Interviewer: The target is a RING-type domain-containing protein from Paramecium: MIQIVEERSEGQQSQQFGIDEAISRRWDEVANQLRQEIQQLERQMWQNNVDRMFQKGNGVPKKYLQKLKQMKMGKSNRQCSICCNQFEKDELIIQLPCKHIYHKFCVESWLQNSTKCPNCRADVLEELRGLEK

The starting binder is a nanobody, numbered sequentially along its chain: QVQLQESGGGLVQAGGSLRLSCAASGNTRNVLIMGWYRQAPGKEREFVAGIILNFLTNYADSVKGRFTISRDNAKNTVYLQMNSLKPEDTAVYYCAVTLVNPRTGRLTPLYWGQGTQVTVSS

Structure prediction before any mutation:
Amino acid sequence: MIQIVEERSEGQQSQQFGIDEAISRRWDEVANQLRQEIQQLERQMWQNNVDRMFQKGNGVPKKYLQKLKQMKMGKSNRQCSICCNQFEKDELIIQLPCKHIYHKFCVESWLQNSTKCPNCRADVLEELRGLEK
Amino acid sequence: QVQLQESGGGLVQAGGSLRLSCAASGNTRNVLIMGWYRQAPGKEREFVAGIILNFLTNYADSVKGRFTISRDNAKNTVYLQMNSLKPEDTAVYYCAVTLVNPRTGRLTPLYWGQGTQVTVSS
């Protein structure tokens, strides 16, 4: 039904609109709150699954992954050889000690089960251990 | 936006096999994680298998050794090969994806497919 406005005097109309608006806003607030809670549960579920994927790798340990040089990409027509997508401006990239570059998430995923650069096979873990000196 | 289209569900006898497919279309450049969830009647939706890019996989314990997830990067399609099916595998199977924002590193919430029914009869 479009409106109930014409059933009442102006004072009653104002009170009816005020109550209808308050009820509508409360339903919107409840709906938004439920959406946020569902999103939080979905994020936790995915995070748990992502953590499982990274827990059992025989590649580069997390503490050394955190030492990799992370940068934002400038203008480029180069591509990440892991995903084969061209780099775009301001994307997060990692430069390995051998100077090859990749998207951050691509190379971190690759280094879960390998210690070697995808392009030149340089041992990333050995080079990062050398930097501790 | 990413649109997901699932296929491959159906009725199969226990011990049989099915292969589910889920094709992603739209803005697929940043799809990082693809996977499968399932929901049996009266139960909560549960994780089945996930794949990052095309090489890093994870499986629920209840399906390890029987199910294999894979991804065809050229087709932006994830597959679930389900072997040695049991009646308890009966459920609606949902494709799910998460994108990464390549500039912030944050993952999106899950995008869901519409689901495909798998029924395993004894």
């Amino acid at each position: 039904m479009i409106q109930i406005v014409e059933e009442r005097s102006e004072g009653q109309q104002s009170q009816q609109f005020g109550i209808d608006e308050a009820i509508s806003r409360r339903w919107d607030e409840v709906a938004n709150q439920l959406r946020q809670e569902i999103q939080q549960l979905e994020r936790q579920m995915w995070q748990n699954n992502v953590d499982r994927m990274f827990q059992k790798g025989n590649g580069v340990p997390k503490k050394y992954l955190q030492k990799l040089k992370q940068m934002k990409m400038g203008k480029s027509n180069r591509q990440c050889s892991i995903c084969c997508n061209q780099f775009e401006k301001d994307e997060l990239i990692i430069q390995l000690p051998c100077k090859h570059i990749y998207h951050k998430f691509c190379v971190e995923s690759w280094l879960q089960n390998s210690t070697k650069c995808p392009n030149c096979r340089a041992d990333v873990l050995e080079e990062l251990r050398g930097l501790e000196k | 936006q990413v649109q997901l289209q699932e296929s491959g569900g159906g009725l199969v006898q226990a011990g049989g096999s099915l292969r589910l497919s889920c094709a992603a279309s739209g803005n697929t450049r940043n799809v990082l994680i693809m996977g499968w969830y399932r929901q049996a009647p009266g139960k909560e939706r549960e994780f089945v298998a996930g794949i990052i890019l095309n090489f890093l996989t994870n499986y629920a314990d209840s399906v390890k050794g029987r199910f294999t997830i894979s991804r065809d990067n050229a087709k932006n399609t994830v597959y679930l090969q389900m072997n040695s099916l049991k009646p308890e595998d009966t459920a609606v199977y949902y494709c799910a994806v998460t994108l990464v924002n390549p500039r912030t590193g944050r993952l999106t919430p899950l995008y869901w497919g519409q689901g495909t029914q798998v029924t395993v009869s004894s």

Where do they meet?

Designer: On target helices bearing Trp46, Met53, Phe54, Phe105 and Trp110, and on a loop and strand running from Ile82 to Leu92, with acidic Glu88, Asp90 and Glu91. All structures and binding effects here are computed, not measured. Each step is compared with the parent sequence, the best design up to that point.

Interviewer: A colleague expects p.Phe55Tyr with p.Pro102Ile to weaken binding. Do the predictions agree?

Designer: Yes, by a wide margin. In the parent, CDR2's Phe55 rests against target Ile82, Ser109 and Trp110, while CDR3's Pro102 touches target Glu91 and forms a backbone hydrogen bond with Leu92. The variant has no reliable pose, so neither mutation can be singled out.

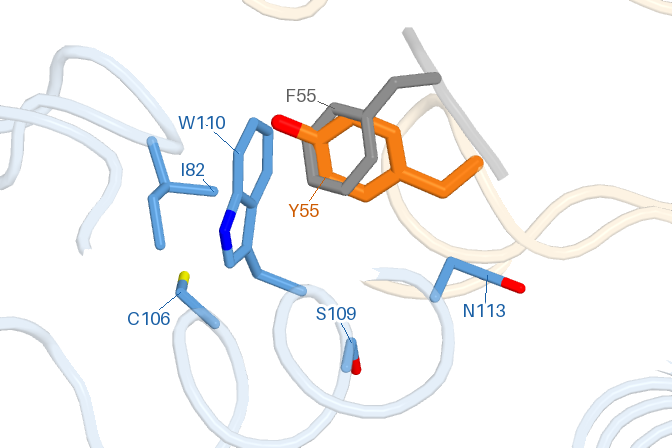
Position 55 in p.Phe55Tyr, old side chain gray and new orange, with target Ile82, Ser109 and Trp110 in blue. Dashes in these pictures mark polar contacts in a single prediction; some don't hold up in repeat predictions, and the text doesn't count them.

Interviewer: Is p.Thr57Ile predicted to bind more strongly?

Designer: No, it appears comparable. This CDR2 threonine only grazes target Met53, and isoleucine grazes Met53 and Lys56, probably too lightly to matter.

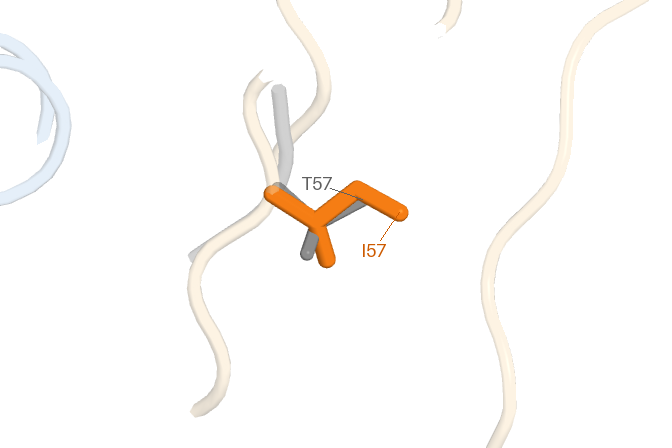
The p.Thr57Ile site, with no target residue near enough to draw.

Interviewer: Does p.Gly105Ser lose affinity in the model?

Designer: No, it gains predicted affinity and is carried forward. The CDR3 glycine hardly reaches target Leu92, whereas serine sits against target Lys104. Binder Ile33 and Ile52 also pick up target Phe105, so the less flexible residue may help seat the nanobody.

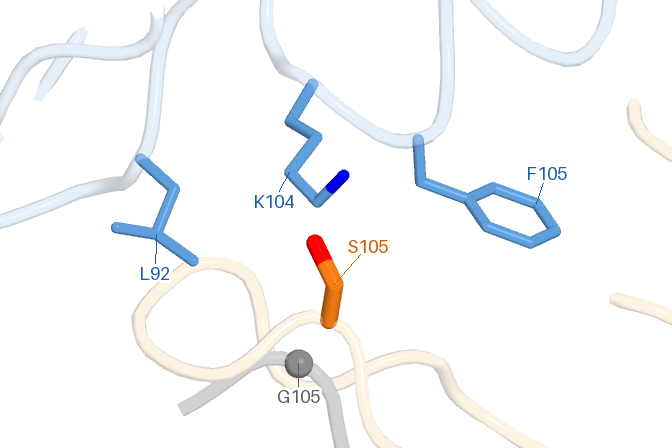
The p.Gly105Ser site with target Leu92, Lys104 and Phe105.

Interviewer: Is p.Arg29Lys with p.Leu56Ile predicted to be worse?

Designer: Yes, worse. In CDR1, lysine keeps the salt bridges to target Glu88 and Glu91 but loses arginine's packing on Glu88 and hydrogen bond to the Gln86 backbone. In CDR2, isoleucine keeps target Ser109 and Gln112 and adds Met53. Binder Ser105 also leaves target Lys104. Either mutation could be responsible.

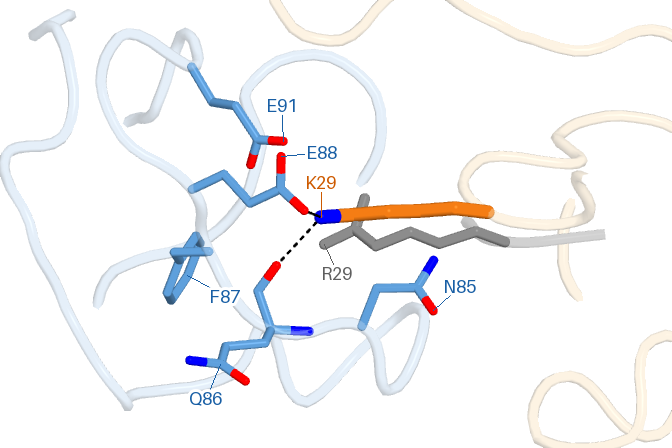
The p.Arg29Lys site with target Gln86, Glu88 and Glu91.

Interviewer: Is p.Val31Met a stronger binder in the model?

Designer: No, it is predicted to bind about as well. Neither side chain holds a steady contact from this CDR1 position. Binder Thr98 loses its hydrogen bond to target Trp46, and Ser105 its contact with target Lys104, without evident cost.

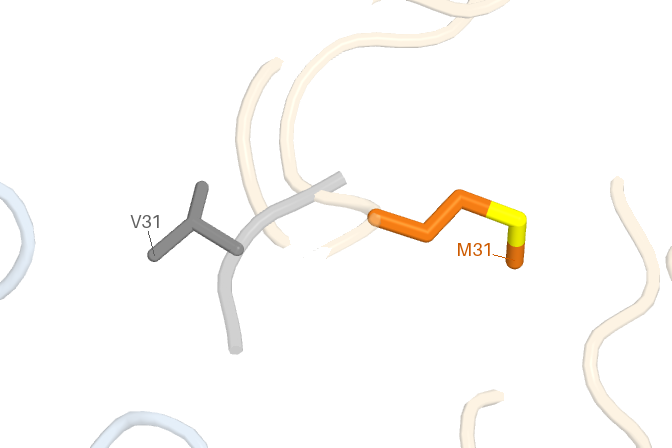
The p.Val31Met site, old binder laid onto the new pose, with no target residue near enough to draw.

Interviewer: My colleague expects p.Thr98Gln to bind more poorly. Is that so?

Designer: No, it is predicted to bind more strongly and becomes the parent sequence. Both residues pack and hydrogen-bond with target Trp46 from CDR3. Binder Leu53 gains target Ile82, while Arg103 and Leu110 lose packing on target Asp90 and Glu42. These contacts don't readily explain the gain.

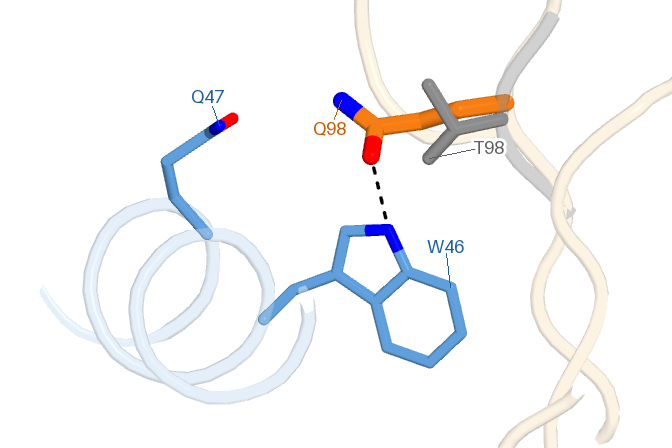
The p.Thr98Gln site with target Trp46 and Gln47.

Interviewer: Is p.Leu56Val predicted to strengthen binding?

Designer: No, it appears to weaken it. Leucine spans target Met53, Phe54, Ser109 and Gln112, but valine retains only Ser109, and binder Leu53 loses target Ile82. Like isoleucine, valine branches next to the backbone, which may suit this loop poorly.

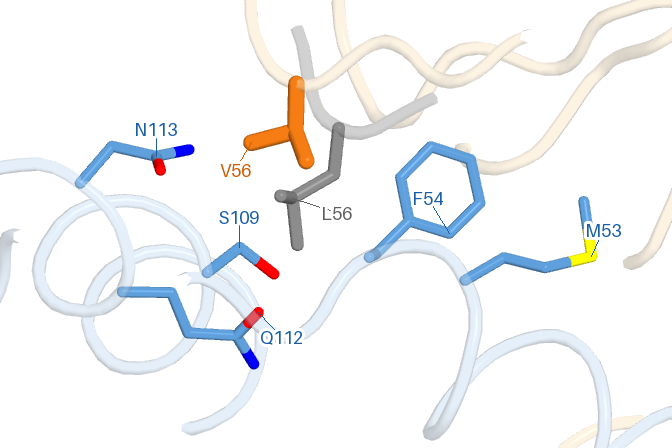
The p.Leu56Val site with target Met53, Phe54, Ser109 and Gln112.

Interviewer: Does p.Leu53Ser lose predicted affinity?

Designer: Yes, a great deal. This CDR2 leucine lies against target Ile82, Cys83 and Cys106. Serine offers only a hydrogen bond to the Ile82 backbone, and neighboring contacts shift, with binder Phe55 losing target Ser109. One polar bond apparently cannot replace that hydrophobic packing.

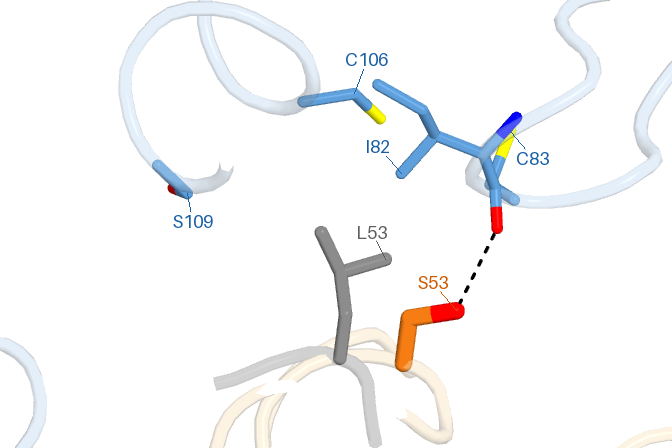
The p.Leu53Ser site with target Ile82, Cys83 and Cys106.

Interviewer: Is p.Asn30Pro with p.Leu110Ile expected to be worse?

Designer: Yes, the prediction is worse. In CDR1, proline brushes target Asn85 where asparagine had no steady contact, but binder Arg29 stops packing on Asn85. In CDR3, isoleucine keeps target Trp46 and adds Arg43. Proline might distort its loop, though the two effects can't be separated.

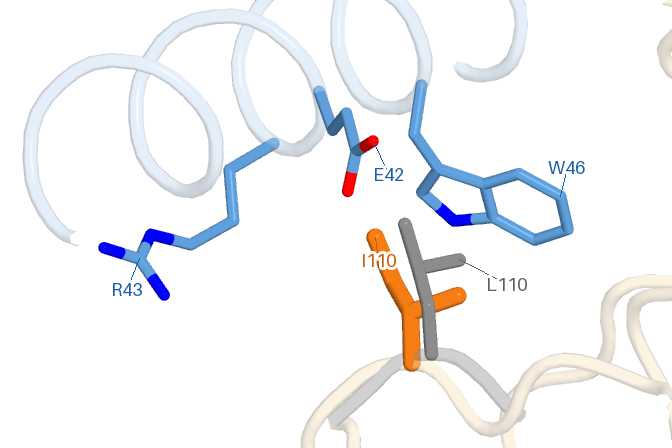
The p.Leu110Ile site with target Glu42, Arg43 and Trp46.

Interviewer: Does p.Pro102Tyr with p.Leu107Val make a stronger binder?

Designer: Yes, stronger by prediction, and both are carried forward. Tyrosine keeps proline's contacts with target Glu91 and Leu92, adds packing on Cys83 and His103, and hydrogen-bonds to Asn85. Also in CDR3, valine nestles against target Trp46 and Val50, where leucine only skimmed Gln47. Binder Gln98 gains hydrogen bonds to target Asn49 and the Trp46 backbone, while binder Ile33 and Tyr37 leave Trp46. The credit belongs to the pair.

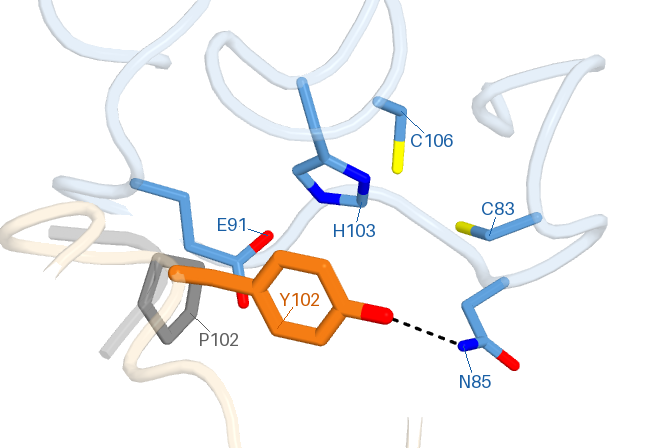
The p.Pro102Tyr site with target Cys83, Asn85, Glu91 and His103.

Interviewer: My colleague thinks p.Tyr102Phe binds more poorly. What is your opinion?

Designer: Predicted binding is comparable, so tyrosine stays. Phenylalanine loses target Asn85 and Cys83 but keeps Glu91, His103 and the Leu92 backbone bond. The hydroxyl seems dispensable.

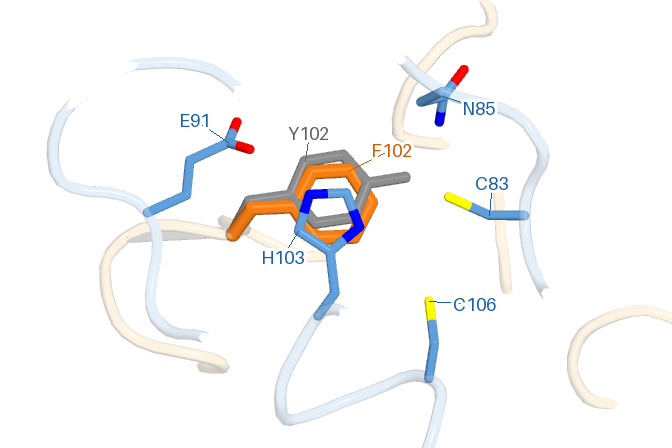
The p.Tyr102Phe site with target Cys83, Asn85, Glu91 and His103.

Interviewer: Is p.Leu56Gly predicted to bind more strongly?

Designer: No, it appears comparable. Glycine gives up leucine's packing and merely brushes target Met53, while binder Ile33 and Asn58 gain target Val50 and Arg52. Lost packing alone therefore can't explain valine's result. Glycine's flexibility may allow an adjustment that valine hinders.

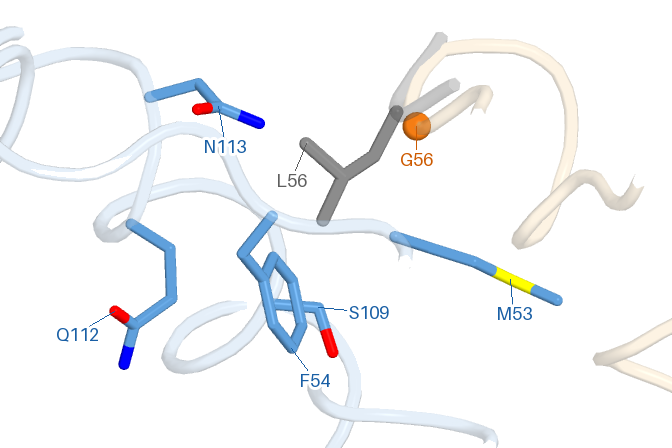
The p.Leu56Gly site with target Met53, Phe54, Ser109 and Gln112.

Interviewer: Does p.Gly50Ser lose affinity?

Designer: No, predicted affinity is preserved. Both CDR2 residues scarcely meet target Met53. The binder loses contacts with target Asn49 and Arg52 and gains others with Trp46 and Gln47, perhaps an even trade.

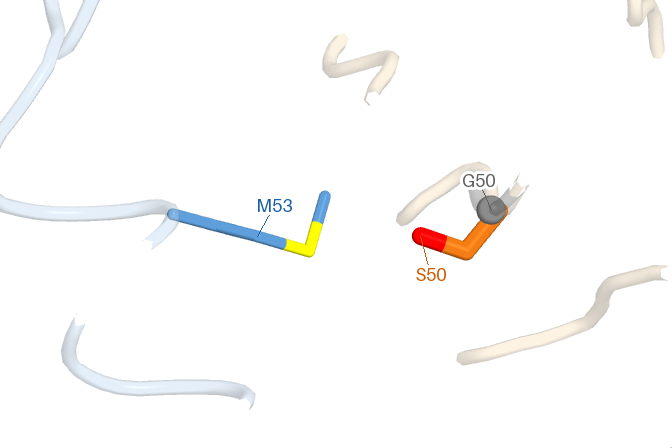
The p.Gly50Ser site with target Met53.

Interviewer: Is p.Arg103Tyr worse in the model?

Designer: No, it is predicted to be equivalent. This CDR3 arginine forms a salt bridge with target Glu88 and a hydrogen bond to the Lys89 backbone. Tyrosine replaces these with a hydrogen bond to Glu88 and still covers Asp90 and Glu91, so positive charge looks optional here.

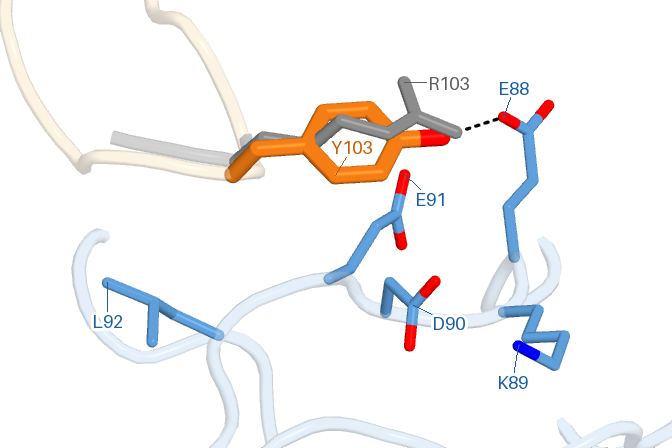
The p.Arg103Tyr site with target Glu88, Lys89, Asp90 and Glu91.

Interviewer: Is p.Leu32Tyr a stronger binder?

Designer: No, it is predicted to be far weaker. The CDR1 leucine rests on target Phe105. Tyrosine instead meets Cys83 and hydrogen-bonds to Asn85, while binder Asn58 and Gln98 lose their bonds to the target backbone at Arg52 and Trp46. The larger ring may fit poorly and shift the binder.

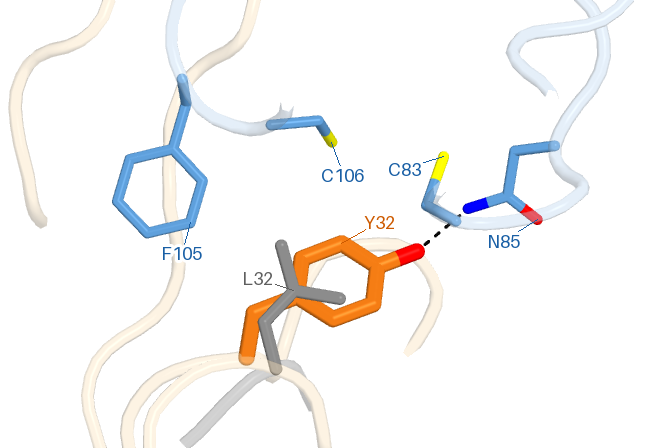
The p.Leu32Tyr site with target Cys83, Asn85 and Phe105.

Interviewer: My colleague expects poorer binding from p.Thr104Met. Does the prediction agree?

Designer: Yes, it does. Both CDR3 residues only graze target Leu92. Farther away, the binder loses contacts with target Asn49 and Arg52 and gains packing on Trp46. A similar exchange accompanied p.Gly50Ser at no cost, so the cause is unclear.

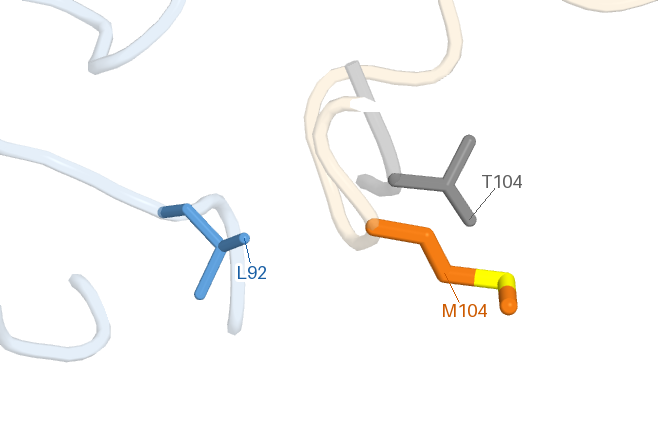
The p.Thr104Met site with target Leu92.

Interviewer: Which design comes out best overall?

Designer: The one carrying p.Thr98Gln, p.Pro102Tyr, p.Gly105Ser and p.Leu107Val, all in CDR3. It has a confidently modelled interface and is predicted to bind far better than the start: QVQLQESGGGLVQAGGSLRLSCAASGNTRNVLIMGWYRQAPGKEREFVAGIILNFLTNYADSVKGRFTISRDNAKNTVYLQMNSLKPEDTAVYYCAVQLVNYRTSRVTPLYWGQGTQVTVSS

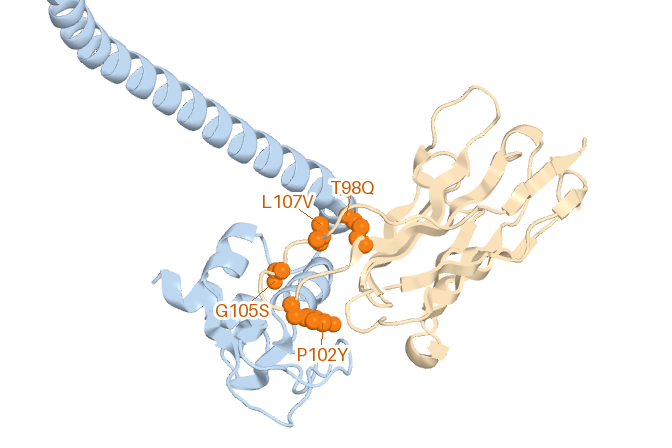
The final complex, target pale blue and binder pale orange, with changed side chains as orange spheres.

Interviewer: What does this target want from a binder?

Designer: The predictions favor a hydrophobic center, with binder Leu32, Ile33, Ile52 and Val100 on target Phe105, Leu53 on target Cys83 and Cys106, and Phe55 on target Ile82 and Trp110. Around it, they favor binder Gln98 and Val107 near target Trp46, serine at 105, and an aromatic ring at 102 beside target His103. Binder Arg29 and either arginine or tyrosine at 103 face the acidic patch.

They disfavor serine at binder position 53, tyrosine at 32, valine at 56 and methionine at 104. The three paired changes that fared poorly also deserve caution, though no single mutation in them can be blamed.